Binder substitutions at a strand surface of FlgA

The binder covers a surface near the C-terminus of the flagella basal body P-ring formation protein FlgA from a Deltaproteobacteria bacterium. This surface consists of strands and adjoining loops, with hydrophobic side chains bordered by polar ones. Every structure and binding outcome described here is computed, not measured.

Target sequence: MGRSFETYRNYFSVALMGLCLVCFNWAWAGGTKEADGVWVLTRSIPKGGALGPGDLAKKPLPPGGLPAGVVEDPSSLIGMRAVRTLQAGGLLRADQFKPEPILRKGQKVEILLEKGGLKIVAPGEALEEGGSGQRIRVLNISSRQVVLARVEHAGGVRVEF

Starting sequence of the 69-residue minibinder: DEERYRRIIRRQLRRIRRMARRVRSPRELRRAEELLLDLFTLYEQRRLDPELEPDFDEAFRLVAAAQAR

Here is the predicted structure of the unmutated complex.
Amino acid sequence: MGRSFETYRNYFSVALMGLCLVCFNWAWAGGTKEADGVWVLTRSIPKGGALGPGDLAKKPLPPGGLPAGVVEDPSSLIGMRAVRTLQAGGLLRADQFKPEPILRKGQKVEILLEKGGLKIVAPGEALEEGGSGQRIRVLNISSRQVVLARVEHAGGVRVEF
Amino acid sequence: DEERYRRIIRRQLRRIRRMARRVRSPRELRRAEELLLDLFTLYEQRRLDPELEPDFDEAFRLVAAAQAR
Repeated sequence: MGRSFETYRNYFSVALMGLCLVCFNWAWAGGTKEADGVWVLTRSIPKGGALGPGDLAKKPLPPGGLPAGVVEDPSSLIGMRAVRTLQAGGLLRADQFKPEPILRKGQKVEILLEKGGLKIVAPGEALEEGGSGQRIRVLNISSRQVVLARVEHAGGVRVEF
Repeated sequence: DEERYRRIIRRQLRRIRRMARRVRSPRELRRAEELLLDLFTLYEQRRLDPELEPDFDEAFRLVAAAQAR
């Protein structure tokens, strides 16, 4: 019974590695090919479409090397939404994606203004969908004023200073 | 034109500061908070003006002090 914590840690790691291995079998072979590749889309992704792991392929570097702004590791972009229609074969750039929305249009939210020792909370209604960190228009229900606020979590927005 | 805008904003901030100093009830505090939030969000949507920042900072401080009471 005295060795269970190392076993649990290894079990946890193996489960995560197993998932990655299923998705990435040819890249495992190649320390020699990773340096020369770029990630491209295997199919078109419409505006608002989510990037899936099956939507990516690695191609040889174009002449002249890696273009500026091209993503070297696409794993952080999986599950994010395309900000515009993206074409099959296109190079992958981080600015093409935004976070999954966590607030929906019409959703009731809490508007927070916080500065120094001041904290003001007001009821609001989201006027557009938004993901974490996005600035969206929110109706202040009490004043009926439309404000710009940043999405903080699934029930709250912050007025930024 | 911009001086007129600044005068209007400063007038409202002076009103809010007076309200914050005289707060005697939770209702009066909520009223001051609502006015300050509304004024600040209106100000933020326009062009930020460094000349108004000290006036807003003072209003924020006075309303925060009223919250602590």

At the start, the binder's second helix lies across the target's Leu113, Ile120, Val147, Val159 and Phe161, while its third helix meets the stretch from Lys115 to Lys119. All substitutions are in the binder, and every residue numbered above 100 belongs to the target.

Trial 1. The binder is changed by Ser25 to Thr, with no net effect on predicted binding. This loop position makes no lasting contact with the target as either residue, so the added methyl group has nothing to engage. Leu42 newly touches Gln145, to no evident benefit. The starting design remains the running best.

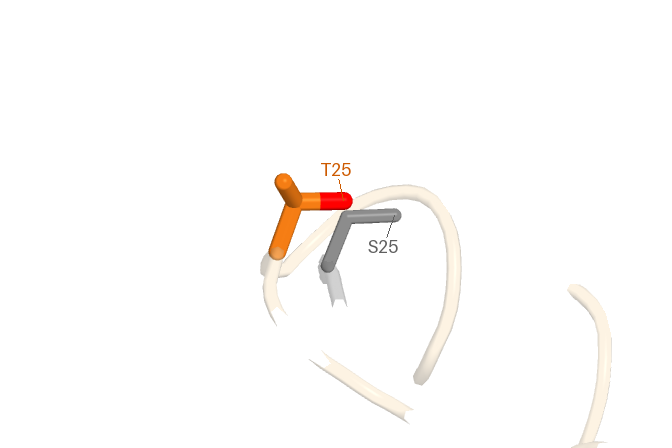
Ser25 to Thr, with no target residue near enough to draw; close-ups show the old side chain in gray, the new one in orange and target residues in blue. Each close-up shows one of several predicted models, with close polar atoms joined by dashes; only those that persist from model to model count as bonds in the text.

Trial 2. My read of the prediction for Val63 to Ile is a probable loss in affinity. Both side chains rest against Leu118 from the third helix, and Asp38 gains a contact with Gln145. The contacts do not explain the loss. Val63 stays.

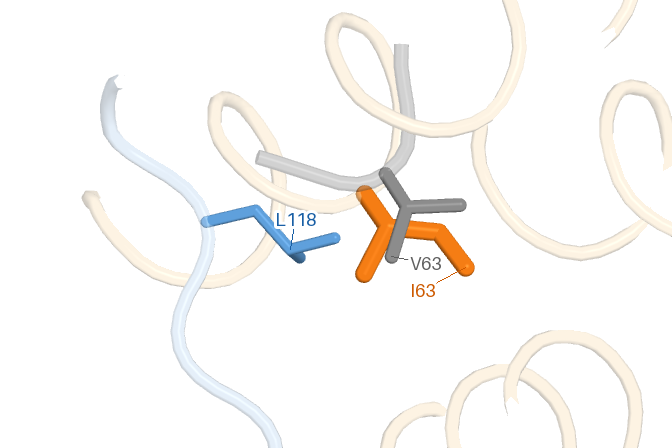
Val63 to Ile, beside the target's Leu118.

Trial 3. The Leu37 to Ile substitution severely compromises predicted affinity. Leucine sits on Leu113 and Ile120 from the second helix, whereas the isoleucine variant cannot be placed on the target with confidence. The two residues are isomers, which suggests that side-chain shape matters here, although there is no reliable structure to show how. Leu37 stays.

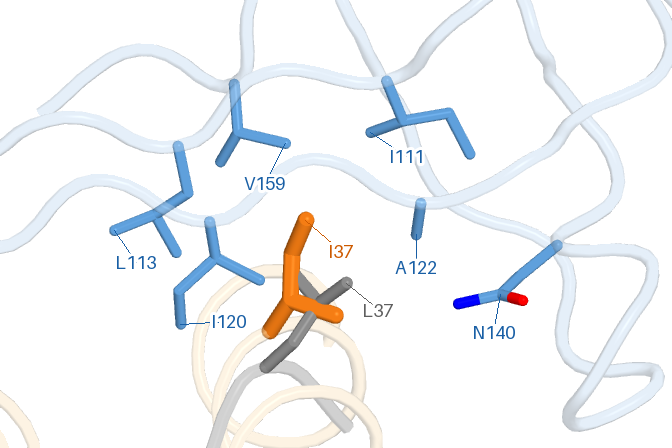
Leu37 to Ile, with the target's Ile111, Leu113, Ile120 and Val159.

Trial 4. The binder takes Phe40 to Tyr, Thr41 to Ala, Glu44 to Leu and Ala64 to Arg, and predicted binding is enhanced. In the second helix, Tyr40 keeps Leu113 but trades Val159 and Phe161 for Lys115. Ala41 gives up threonine's hydrogen bond to Gln145 while staying against Val147 and Val159. Leu44 exchanges a salt bridge with Arg135 for contact with Val159, Glu160 and Phe161. Arg64, like alanine, lies against Gly117 and Leu118.

Elsewhere, Leu37 reaches Ile111, Asp38 adds a hydrogen bond to Asn140 and contact with Gln145, and Gln45 loses its hydrogen bond to the Val146 backbone. Covering hydrophobic surface with leucine is a plausible source of the gain, but no substitution is isolated here. All four enter the running best.

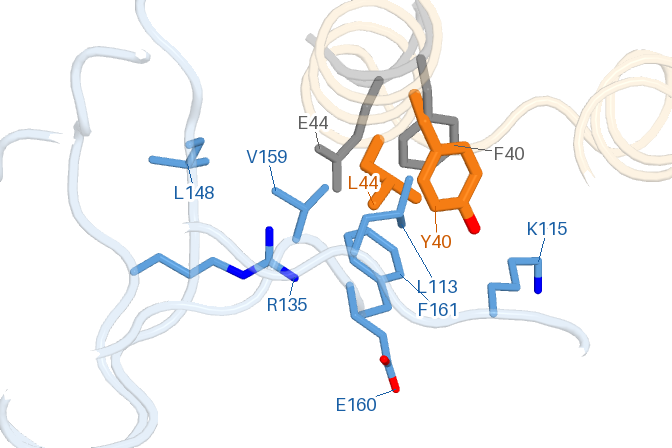
Phe40 to Tyr and Glu44 to Leu, with the target's Leu113, Lys115, Arg135, Val159, Glu160 and Phe161.

Trial 5. For Ala41 to Ile, Leu44 to Trp, Leu48 to Met and Arg64 to Gln, the prediction reads as a large loss in affinity. The bulkier Ile41 and Trp44 both lose Val159, and Leu37 loses Ile111. Loop position 48 stays clear of the target. New backbone hydrogen bonds, from Gln64 to Gly117 and from Gln45 to Val146, do not compensate. The extra bulk may keep the second helix from seating closely. The set is dropped.

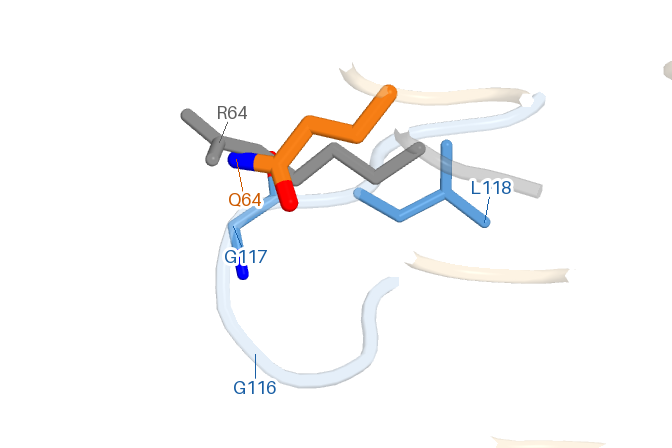
Arg64 to Gln, with the target's Gly116, Gly117 and Leu118.

Trial 6. The Phe60 to Tyr substitution compromises predicted affinity. Either ring lies against Lys115 and Leu118 from the third helix, so the contacts do not account for the difference. Possibly the hydroxyl is partly buried without gaining a hydrogen bond to the target. Phe60 stays.

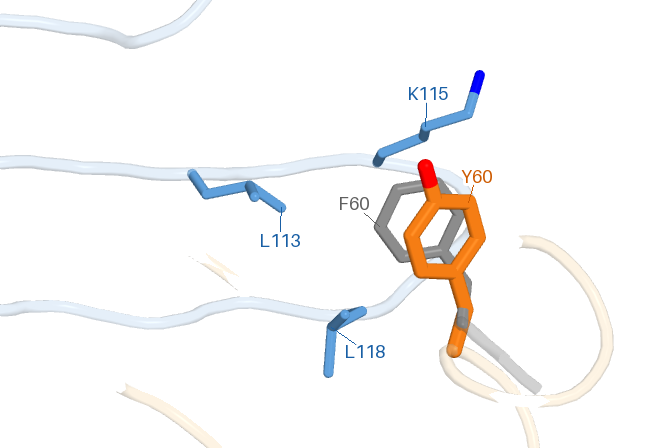
Phe60 to Tyr, with the target's Leu113, Lys115 and Leu118.

Trial 7. The binder is changed by Glu34 to Leu, Leu37 to Gln, Glu53 to Ser and Arg64 to Glu, and predicted binding is impaired. Leu34 still touches Ser142 but cannot keep glutamate's hydrogen bond to it. Gln37 retains leucine's neighbors and hydrogen-bonds to the backbone of Ile111 and Ile120, though it puts a polar amide among hydrophobic side chains. Ser53 loses a glancing contact with Lys115, Tyr40 also leaves that lysine, and Glu64 keeps arginine's contacts. Burying the amide may be costly, but the causes cannot be separated. None is kept.

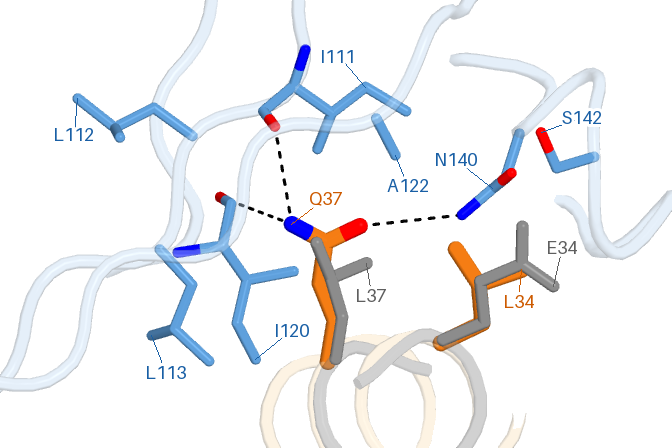
Leu37 to Gln and Glu34 to Leu, with the target's Ile111, Leu113, Ile120 and Ser142.

Trial 8. My read of the models for Glu34 to Asp, Leu37 to Val, Leu44 to Val and Arg64 to Tyr is probably no real difference in affinity. Asp34 moves its hydrogen bond from Ser142 to Asn140 and touches Ser143. The shorter Val37 and Val44 lose Ile111 and Val159 respectively, while Tyr64 keeps Gly117 and Leu118. Gains and losses may cancel. Valine branches at the beta carbon as isoleucine does, so branching alone is unlikely to explain trial 3. The running best is unchanged.

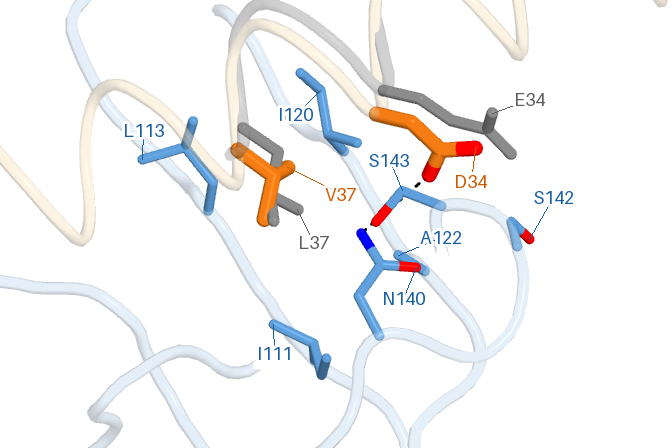
Leu37 to Val and Glu34 to Asp, with the target's Leu113, Ile120, Asn140, Ser142 and Ser143.

Trial 9. Together, Glu33 to Arg, Glu34 to Tyr, Asp38 to Gly and Gln67 to Arg sharply reduce predicted affinity. Arg33 still meets Ile120. Tyr34 spreads over Ala122, Pro123 and Ser142 but loses the hydrogen bond to that serine. Gly38 forfeits aspartate's hydrogen bonds to Asn140 and Ser143, and Arg67 loses glutamine's bond to the Lys119 backbone. Leu44 also slips off Val159 and Glu160. Removing these polar anchors is a likely cause, and glycine may weaken the second helix too. The set is dropped.

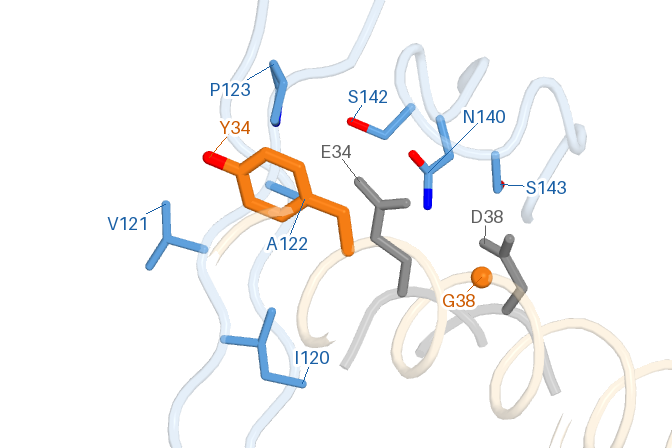
Glu34 to Tyr and Asp38 to Gly, with the target's Ala122, Pro123, Asn140, Ser142 and Ser143.

Trial 10. Changing Arg64 to Ala has no net effect on predicted binding. Alanine keeps Leu118 and lets go of Gly117. Since this reverses one part of trial 4, that gain probably comes from the substitutions at 40, 41 and 44, singly or together. The running best retains Arg64.

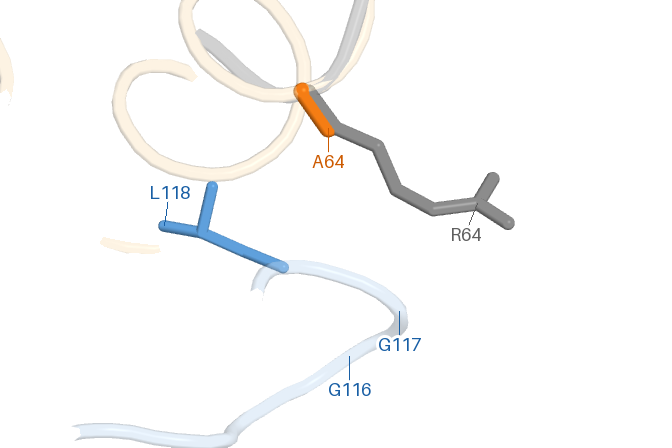
Arg64 to Ala, with the target's Gly116, Gly117 and Leu118.

Trial 11. For Leu36 to Ile, the prediction suggests no real difference in affinity. Leucine rests on Ile120 from the second helix, while isoleucine only grazes Leu113, Leu118 and Ile120. Arg47 comes near the like-charged Arg135 without an evident penalty. This position appears less demanding than its neighbor, 37. Leu36 stays.

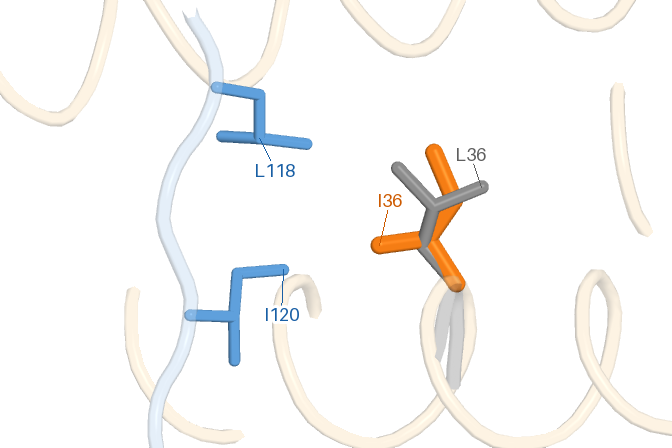
Leu36 to Ile, with the target's Leu118 and Ile120.

Trial 12. The Glu34 to Asn substitution boosts predicted affinity. The hydrogen bond from this second-helix position shifts from Ser142 to Asn140, and Leu37 now also reaches Val159. A short, neutral amide may suit this polar rim and let the helix settle closer. Aspartate also reaches Asn140 in trial 8 without a net gain, but there its charge or the accompanying substitutions could mask a benefit. Asn34 joins the running best.

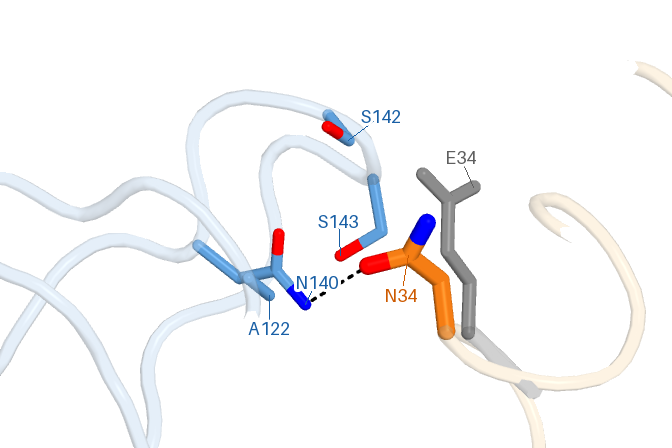
Glu34 to Asn, with the target's Ala122, Asn140, Ser142 and Ser143.

Trial 13. The binder is changed by Leu36 to Ala, and predicted binding holds about level. Alanine only brushes Leu113 and Ile120, while Glu53 forms a salt bridge with Lys115 and Phe60 reaches Leu113. These may offset the lost bulk, or, as trial 11 suggests, leucine's contact with Ile120 may contribute little. Leu36 stays.

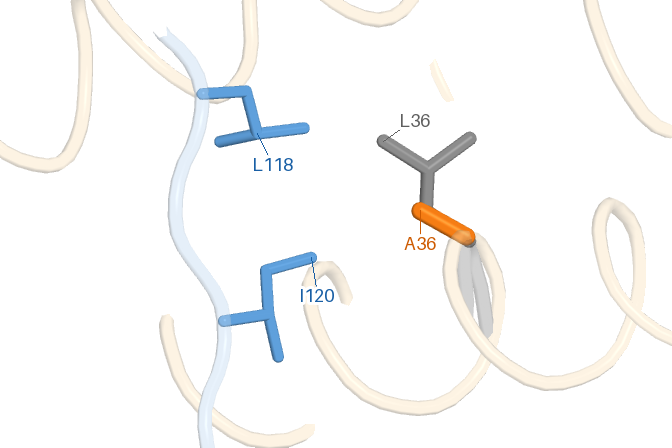
Leu36 to Ala, with the target's Leu118 and Ile120.

Trial 14. My read of the prediction for Gln45 to Phe, Phe60 to Trp, Arg64 to Gln and Gln67 to Tyr is a large loss in affinity. Phe45 makes fuller contact with Leu148. Trp60 spreads to Leu113, Glu114 and Ile120 and hydrogen-bonds to the Lys115 backbone, and Asp57 forms a salt bridge with that lysine. However, Gln64 and Tyr67 settle on Leu118, giving up the backbone hydrogen bonds that Arg64 makes to Gly117 and Gln67 makes to Lys119. Val63 loses Leu118, and Leu37 loses Val159. The larger rings may displace the third helix. None is kept.

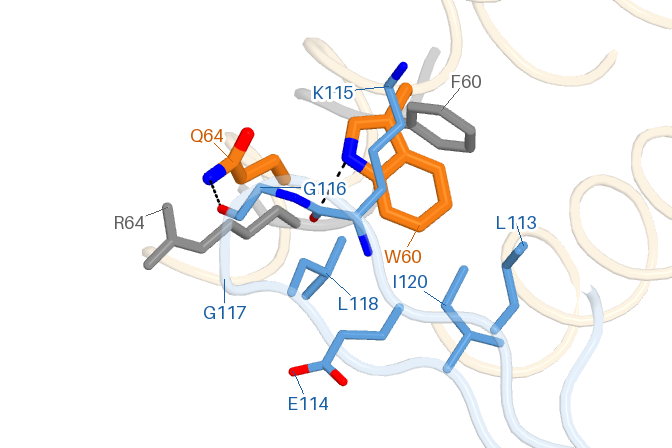
Phe60 to Trp and Arg64 to Gln, with the target's Leu113, Lys115, Gly117, Leu118 and Ile120.

Trial 15. The Ala41 to His substitution compromises predicted affinity. Histidine keeps Val147 and reaches Leu148, hydrogen-bonding to its backbone, but both it and Leu37 lose Val159. As with Ile41 in trial 5, a larger side chain seems to hold the second helix away from that valine. Ala41 stays.

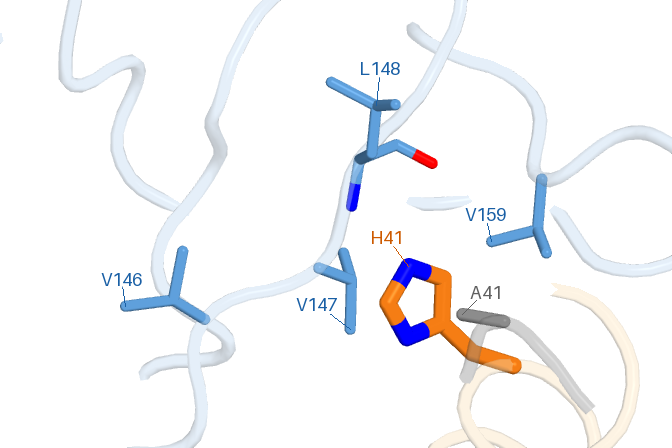
Ala41 to His, with the target's Val147, Leu148 and Val159.

Trial 16. The binder takes Glu33 to Asp, Leu36 to Phe, Tyr40 to Glu and Arg64 to Ala, and predicted binding is greatly impaired. Asp33 still meets Ile120, and Phe36 extends to Leu113 and Leu118. Glu40 forms a salt bridge with Lys115 but replaces the aromatic ring against Leu113 with a charged group. Ala64 loses the bond to Gly117. Alanine is tolerated there in trial 10, so the charge at 40 or crowding at 36 is a likelier cause, though neither is isolated. The set is dropped.

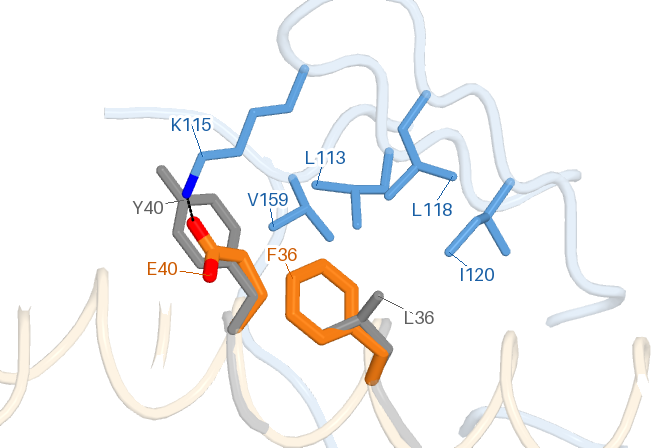
Tyr40 to Glu and Leu36 to Phe, with the target's Leu113, Lys115, Leu118 and Ile120.

Trial 17. For Asn34 to Gln, Leu37 to Phe, Ala41 to Lys and Arg64 to Met, the prediction points to a large loss in affinity. No reliable bound arrangement emerges, so the new contacts are unknown. The replaced residues engage Asn140, Gly117 and the hydrophobic patch around Val159. Overfilling positions 37 and 41 would fit the earlier trials, but remains an inference. None is kept.

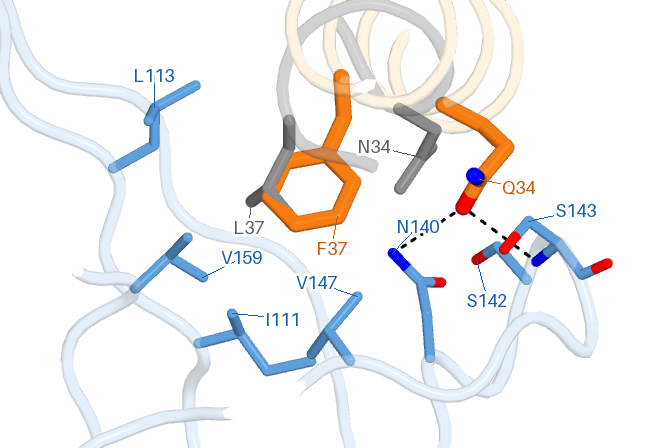
Leu37 to Phe and Asn34 to Gln, with the target's Ile111, Leu113, Asn140, Val147 and Val159.

The best design overall is that of trial 12, which carries Asn34, Tyr40, Ala41, Leu44 and Arg64. It is predicted to bind better than the start, and its interface is modelled with confidence.

Final sequence: DEERYRRIIRRQLRRIRRMARRVRSPRELRRAENLLLDLYALYLQRRLDPELEPDFDEAFRLVRAAQAR

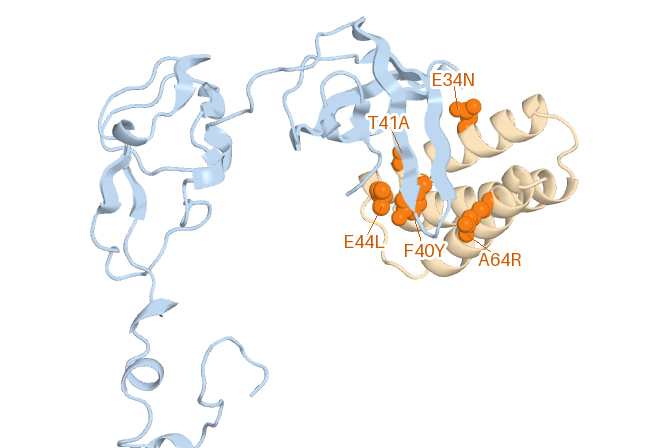
The final complex, with the target in pale blue, the binder in pale orange and side chains that differ from the start as orange spheres.

On this target, the predictions favor a closely seated second helix. Its core is leucine at 37 against Ile111, Leu113, Ile120 and Val159, an aromatic ring at 40 against Leu113, a small alanine at 41 against Val147 and Val159, and leucine at 44 over Val159 and Phe161. At the polar rim, they favor short hydrogen-bonding side chains, with Asn34 meeting Asn140 and Asp38 meeting Asn140 and Ser143. On the third helix, they favor Phe60 and Val63 against Leu118, with Gln67 bonded to the Lys119 backbone. The support for 38, 40, 44 and 67 comes only from combined substitutions, while positions 25, 36 and 64 tolerate the single changes tried.

The predictions argue against isoleucine at 37 or 63, tyrosine at 60 and bulky residues at 41, and less directly against polar or charged groups at 37 and 40. An added hydrogen bond or salt bridge is not enough by itself, since several designs gain one, lose some of their hydrophobic fit and are predicted to bind more weakly.